Scientist: The target is a type II toxin-antitoxin system RelE/ParE family toxin from Sphingobacteriaceae: MNHILRYSPDAETDLDEIDEYYTDISSSVVKNFFKEFFETIAFIEQDPKLFQVRYRGIRIAPMYRYPYGIHYIHNQNSITILRVLHTKRYFK

The starting nanobody, numbered sequentially along its chain, is: QVQLQESGGGLVQAGGSLRLSCTYSGQTSNIYALGWFRQAPGKERETVATIAVSYDRTQYADAVKGRFTISRDNAKDTVYLEMNSLKPEDTAVYYCASYTFSSWRSVSRNWGQGTQVTVSS

Predicted starting complex, target first:
């Protein structure tokens, strides 16, 4: 489990928008979202091939309580988070 | 900030058992995981076990798998490390840690003071 984890610029934007969106609703909602986000990242790091390739080499790790998926690629010793998208926005 | 307090360390014979406890307090709402680390003299601090708070998912270092168990009691804000079949190689200062975030860009780890575990042959 020796993988370099990176975020694409698009993923960083996605996360900033999610943070801003849920912070406007409630501080507890945004905290719970990111607790689950980091736990899902840990699943990916432990077993990068756990989730099937869905398109163009990209895998999607679904979050449990939130209608979001973490879109990522795994290449040898690296994991790149490409997008964090609501389920209605997949495959963009 | 999160404050952490370890207890339960001591001297034990090889093959024996110990249970470490760690109470955590302060700004605990942002904790997403808790862990136990250890540091033997002249060595770098290493991960022993972690537990994620949402689903109680655990992860262990290879050297302790099958012998150590991490668990959590959220009613008591306490994380435990049950150590069985102890070996002299397990001798170290054991540290409790909390993993927190203030944003997705800002994660941090807070440490307790450590508790000494000494396993005699």
């Amino acid at each position: 489990m020796n993988h370099i984890l990176r975020y694409s610029p698009d993923a960083e934007t996605d996360l900033d928008e999610i943070d801003e969106y849920y912070t406007d609703i409630s501080s507890s909602v945004v905290k719970n979202f990111f607790k689950e986000f980091f736990e899902t990242i840990a699943f990916i790091e432990q077993d990068p091939k756990l989730f099937q390739v869905r398109y163009r080499g990209i895998r999607i790790a679904p979050m449990y309580r939130y209608p979001y998926g973490i879109h990522y690629i795994h290449n040898q010793n690296s994991i790149t988070i490409l997008r964090v998208l609501h389920t209605k926005r997949y495959f963009k | 900030q999160v404050q952490l307090q370890e207890s339960g360390g001591g001297l034990v014979q090889a093959g024996g058992s110990l249970r470490l406890s760690c109470t955590y307090s302060g700004q605990t709402s942002n904790i997403y995981a808790l862990g136990w680390f250890r540091q033997a003299p002249g060595k770098e601090r290493e991960t022993v076990a972690t537990i994620a708070v949402s689903y109680d998912r655990t992860q262990y270092a290879d050297a302790v798998k099958g012998r150590f168990t991490i668990s959590r009691d959220n009613a008591k804000d306490t994380v435990y490390l049950e150590m069985n079949s102890l070996k002299p190689e397990d001798t170290a200062v054991y540290y409790c840690a909390s993993y927190t975030f203030s944003s997705w860009r800002s994660v941090s780890r807070n440490w307790g003071q450590g508790t000494q575990v000494t396993v005699s042959s």

Colleague: All the structures and effects here are a model's predictions, plausible but not confirmed by measurement.

Scientist: The first candidate makes Y32→F in the binder's CDR1 and V53→I in CDR2. Y32 rests against the target's K35 and F38, and V53 has a backbone hydrogen bond to its E39. What happens?

Colleague: It ranks about the same, so the starting design stays. F32 keeps the tyrosine's contacts and adds E39, while I53 retains the backbone bond. The ring at 32 probably matters more than its hydroxyl.

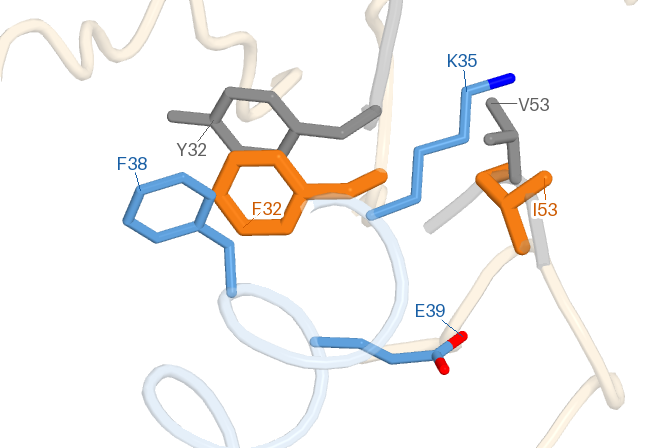
Y32→F and V53→I near the target's K35, F38 and E39, with old side chains gray, new ones orange and target residues blue. Throughout, dashed lines are the polar contacts of just the one model drawn; the text counts only contacts that most of the models share.

Scientist: What about V53→R with Y55→N? Both are in CDR2, where V53 bonds to the target's E39 and Y55 lies against its loop residue Y64.

Colleague: That pair is expected to hurt. R53 keeps the backbone bond, but N55 loses Y64 and only grazes E39. The missing ring may be responsible, though this candidate cannot separate the changes.

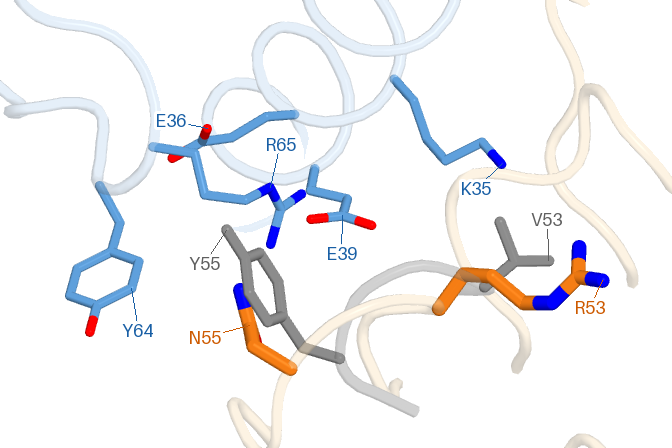
V53→R and Y55→N with the target's E36, E39, Y64 and R65.

Scientist: In CDR3, R105 forms a salt bridge with the target's D16. How does R105→G fare?

Colleague: It is far less likely to bind, by the model, which finds no reliable placement for it. Glycine removes the charge that pairs with D16 and may also loosen the loop.

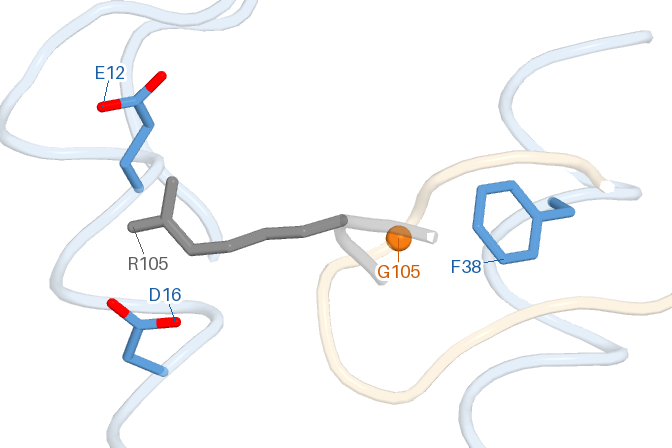
R105→G, overlaid on the earlier design's pose, with the target's E12, D16 and F38.

Scientist: Take I31→Y in CDR1 with R57→V in CDR2. I31 just brushes the target's K35, and R57 leans on its F43.

Colleague: No real difference is expected, and neither change is kept. Y31 remains at the margin, V57 still meets F43, and the binder's Y55 gains contact with E39. Arginine's length and charge seem dispensable at 57.

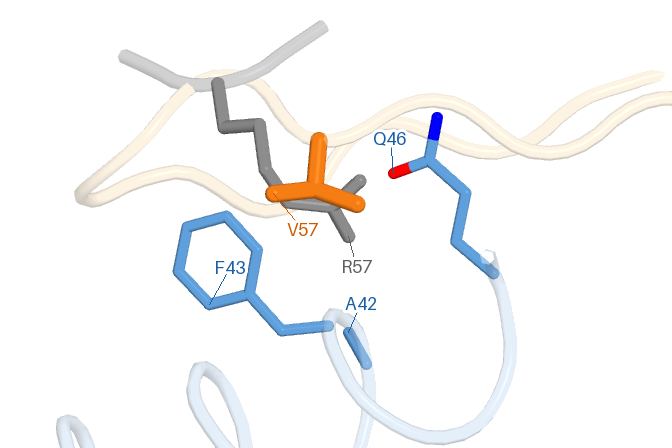
R57→V beside the target's A42, F43 and Q46.

Scientist: And Y32→E with S54→Y? Y32 covers the target's K35 and F38, while S54 in CDR2 hydrogen-bonds to its E39, including through the backbone.

Colleague: This ranks far worse, and the predicted pose is uncertain. A carboxylate is a poor substitute for a ring beside F38, and tyrosine may crowd position 54. Either or both could be at fault.

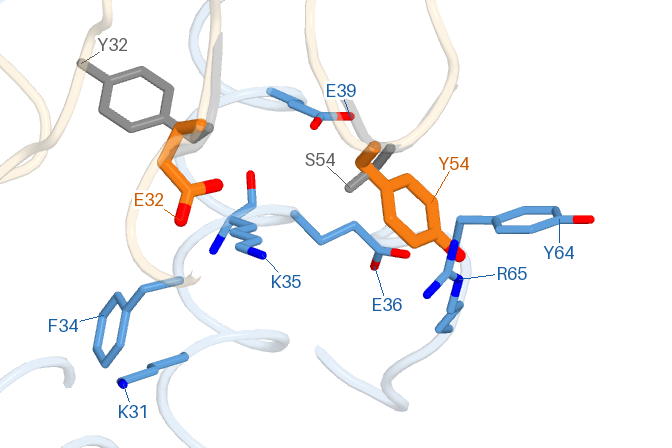
Y32→E and S54→Y, overlaid on the earlier design's pose, with the target's K35, E36 and E39.

Scientist: Suppose the only change is Y32→L, at that same contact with the target's K35 and F38.

Colleague: It is expected to hurt badly, leaving no dependable pose. Being hydrophobic is apparently not enough. A flat aromatic ring probably fits against the lysine's carbon chain and the phenylalanine in a way that branched leucine cannot.

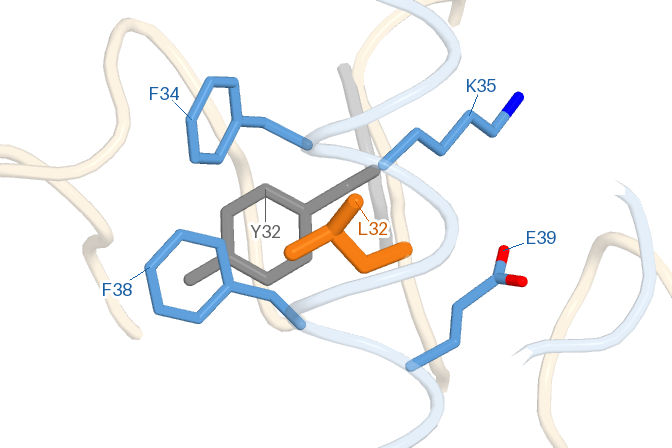
Y32→L beside the target's F34, K35, F38 and E39.

Scientist: What does R57→S do, where the arginine lies on the target's F43?

Colleague: It ranks better and becomes the best design so far. S57 still touches F43 and adds a hydrogen bond to E39, so a small polar group seems to suit this spot. Nearby, the binder's Q59 gains a hydrogen bond to Q46, and S54 trades its backbone bond to E39 for contact with E36. In CDR3, W104 packs less against D16.

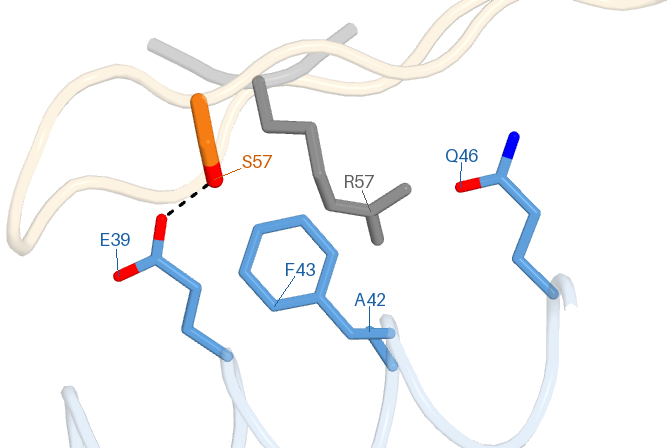
R57→S among the target's E39, A42, F43 and Q46.

Scientist: With S57 in place, consider R105→Y, replacing the salt-bridge partner of the target's D16.

Colleague: By the model, that is less likely to bind. Y105 makes no consistent contact with the target, and S54 shifts from E36 back to E39. Since both glycine and a large neutral ring fall short, the positive charge is probably what counts.

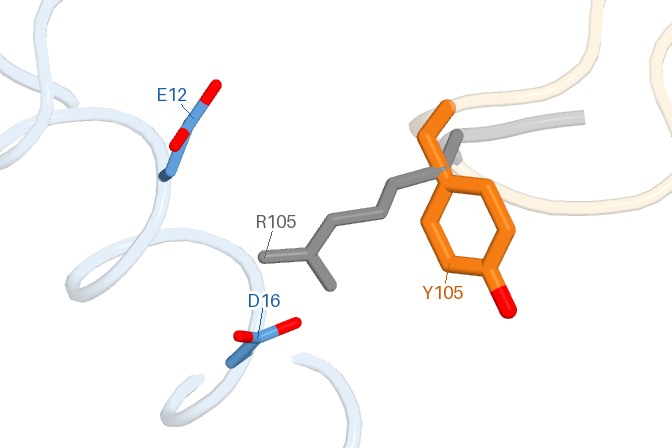
R105→Y near the target's E12 and D16.

Scientist: How about Y55→N alone? In the best design so far, Y55 touches the target's E36, E39, Y64 and R65, with a hydrogen bond to R65.

Colleague: It ranks much worse. N55 hardly reaches Y64, and although W104 regains packing on D16, S54 loses E36 and S57 loses a hydrogen bond to E39. The tyrosine seems to span the target's helix and loop while steadying the rest of CDR2.

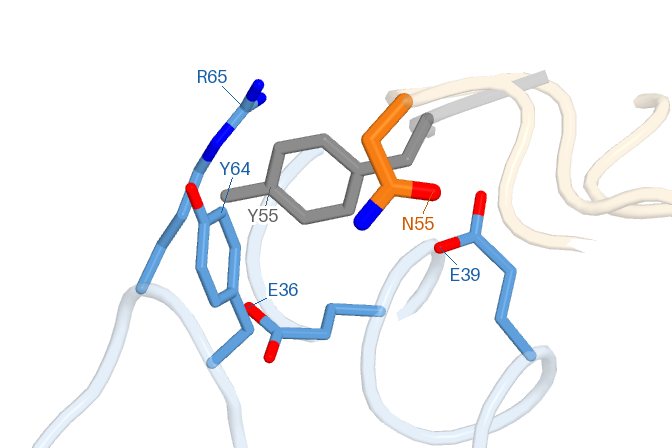
Y55→N with the target's E36, E39, Y64 and R65.

Scientist: S57 hydrogen-bonds to the target's E39 and touches its F43. What comes of S57→H?

Colleague: The change is expected to hurt, so serine stays. H57 keeps F43 but lacks the serine's hydrogen bond; S54 also leaves E36, while W104 packs on D16 again. Arginine, valine and histidine all reach F43, which suggests that serine's advantage is its bond to E39.

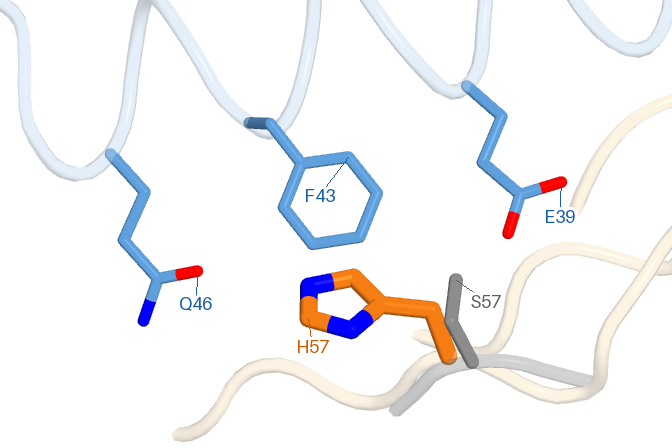
S57→H beside the target's E39, F43 and Q46.

Scientist: Another candidate combines A52→H and S54→R in CDR2. A52 sits against the target's E39, and S54 against its E36.

Colleague: Together they are expected to help, and both join S57 in the best design so far. H52 stays on E39, R54 stretches along the target's N32, K35 and E36, and S57 now packs on E39 too. This broader coverage of the helix may outweigh R54's nearness to the like-charged R65 and the loss of Y55's packing on R65 and Q59's bond to Q46. Neither change can take the credit alone.

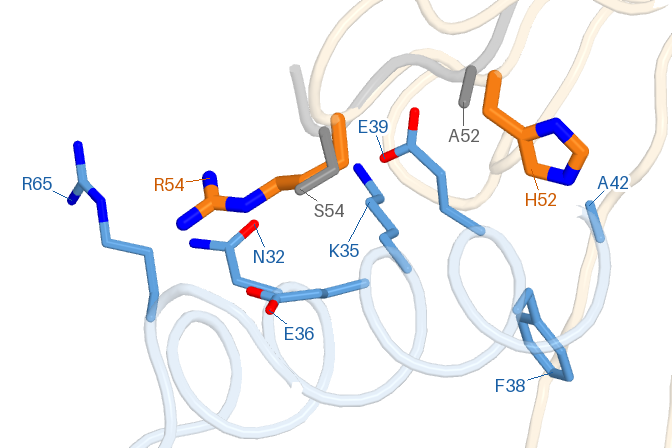
A52→H and S54→R with the target's N32, K35, E36, E39 and R65.

Scientist: Back in CDR1, what about I31→L, where isoleucine skims the target's K35?

Colleague: The ranking is essentially unchanged, so I31 remains. Leucine is just as peripheral, and R54 loses its K35 contact at no evident cost. Position 31 appears to contribute little directly.

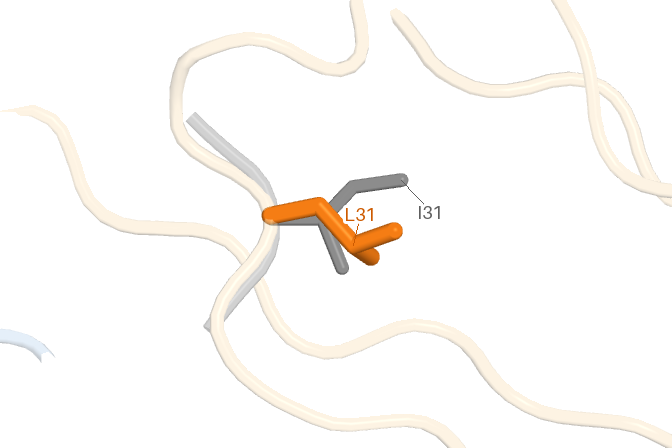
A close-up of I31→L, with no target residue near enough to be drawn.

Scientist: V107 in CDR3 rests on the target's F38. How does V107→F compare?

Colleague: The model makes it much less likely to bind. F107 still touches F38, so the contacts don't explain the drop. The ring may be too bulky where the binder's Y32 and F101 already gather around F38.

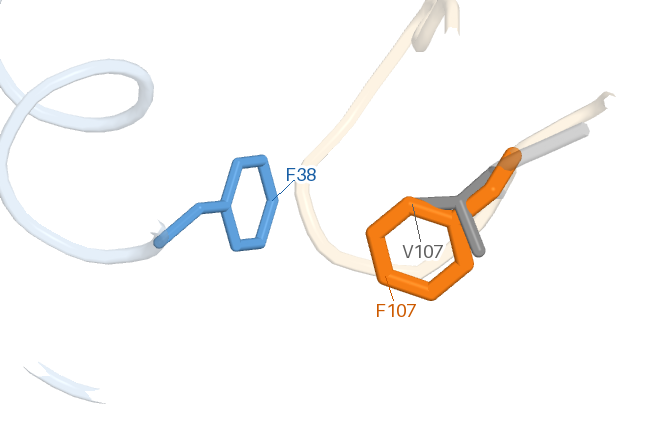
V107→F next to the target's F38.

Scientist: Then Y32→G with R54→W? Y32 lies on the target's K35 and F38, and R54 runs along its N32, K35 and E36, close to R65.

Colleague: That ranks far worse, with no trustworthy pose. Glycine removes the ring at 32, which could be enough, given the leucine result. Tryptophan at 54 therefore can't be judged separately.

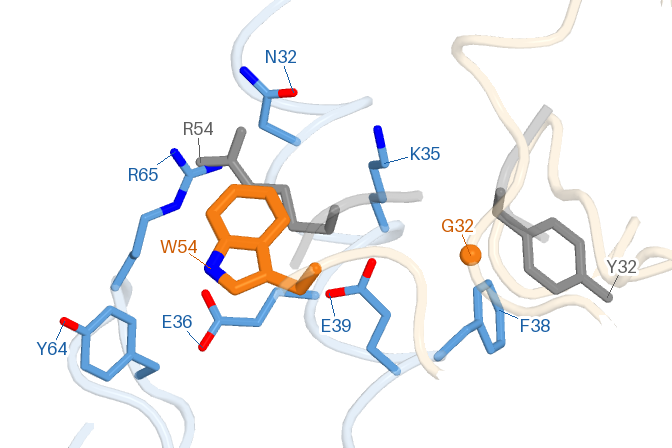
Y32→G and R54→W with the target's N32, K35, E36 and F38.

Scientist: And Y32→D by itself, putting an acid where the ring meets the target's K35 and F38?

Colleague: A large loss is expected, and again the model cannot settle on a pose. Any attraction to K35 seems unable to replace the ring's packing. Of the replacements at 32, only phenylalanine appears tolerated.

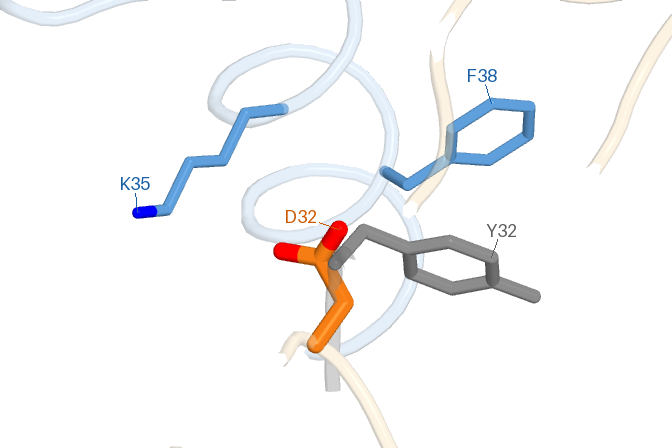
Y32→D near the target's K35 and F38.

Scientist: The binder's H52 packs against the target's E39. What is predicted for H52→T?

Colleague: It ranks worse, and histidine stays. T52 keeps the contact and adds a hydrogen bond to E39, and R54 gains a backbone bond there, but S57 loses both its bonding and its packing with that glutamate. The new bonds seem to come at the expense of a more favorable arrangement.

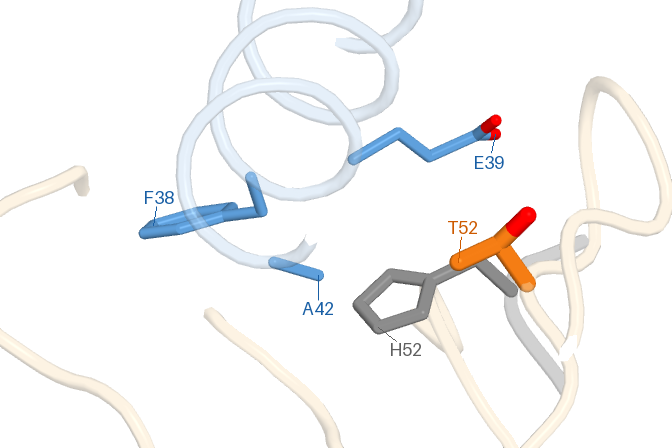
H52→T with the target's F38, E39 and A42.

Scientist: Consider W104→V in CDR3. The tryptophan touches the target's Y7, E12, L15 and F34, and hydrogen-bonds to its D16.

Colleague: This is far less likely to bind, by the model, and has no well-defined pose. Tryptophan offers a broad surface that reaches a strand and two helices, plus a ring NH that can donate a hydrogen bond. Valine has neither, so it probably removes an anchor.

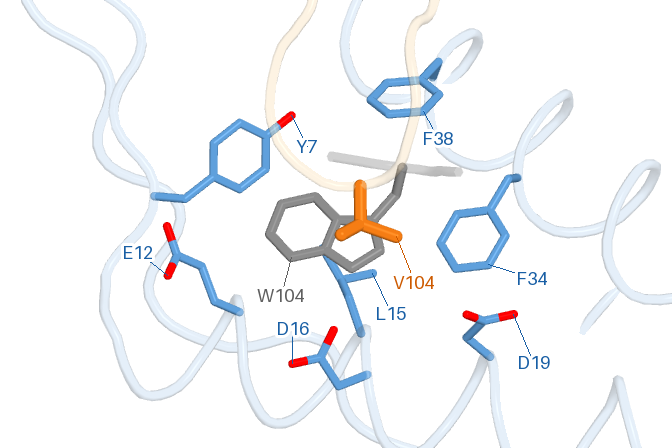
W104→V among the target's Y7, E12, L15, D16 and F34.

Scientist: What about Q59→F in CDR2? The glutamine now makes only glancing contact with the target's A42 and Q46.

Colleague: It is expected to help, and it is kept. F59 lies across A42, F43 and Q46, and H52 extends its packing to F38 and A42. R54 is no longer close to R65, though Y55 loses a backbone bond to E39. The ring likely covers a largely nonpolar patch that glutamine left exposed.

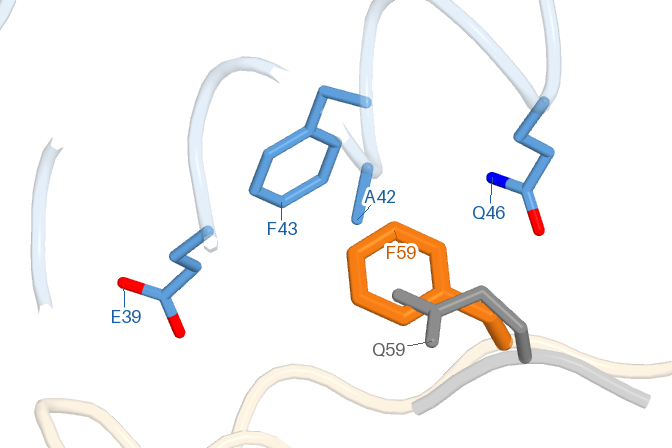
Q59→F with the target's E39, A42, F43 and Q46.

Scientist: Which design comes out best overall?

Colleague: The one carrying A52→H, S54→R, R57→S and Q59→F, all in CDR2. It ranks far better than the start, and its predicted interface is confident. Its sequence is: QVQLQESGGGLVQAGGSLRLSCTYSGQTSNIYALGWFRQAPGKERETVATIHVRYDSTFYADAVKGRFTISRDNAKDTVYLEMNSLKPEDTAVYYCASYTFSSWRSVSRNWGQGTQVTVSS

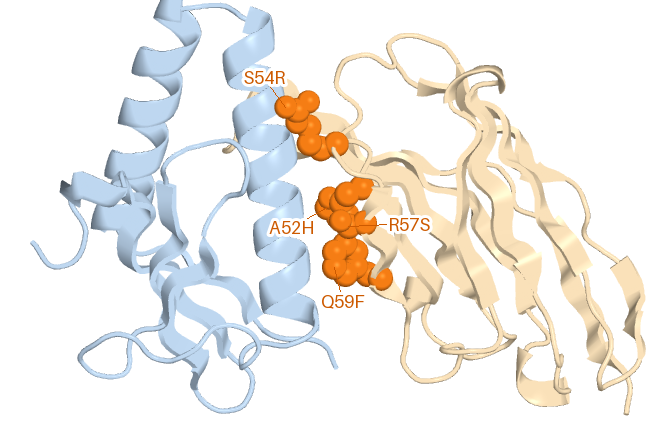
The whole final complex, with the target pale blue, the binder pale orange and side chains that differ from the start as orange spheres.

Scientist: So what does this target want from a binder?

Colleague: The predictions favor broad coverage of the target helix running from K31 to Q46. Around its K35 and F38, they favor an aromatic ring at binder position 32 and a compact valine at 107. The binder's F101 packs there too, and S29 and N30 hydrogen-bond to K35 and K31, though none of these three is varied. Toward the target's D16, the model prefers tryptophan at 104 and a positively charged arginine at 105.

In CDR2, it favors a small hydrogen-bonding serine at 57 for the target's E39, phenylalanine at 59 over A42 and F43, and tyrosine at 55 reaching from E36 to Y64. Histidine at 52 and arginine at 54 are favored as a pair, while position 31 looks permissive.

The predictions argue against non-aromatic residues at 32, shrinking 55 or 104, removing the charge at 105, and adding bulk at 107 or at serine 57. They also warn against a new hydrogen bond to E39, like threonine's at 52, when it costs a neighbor its hold on the target.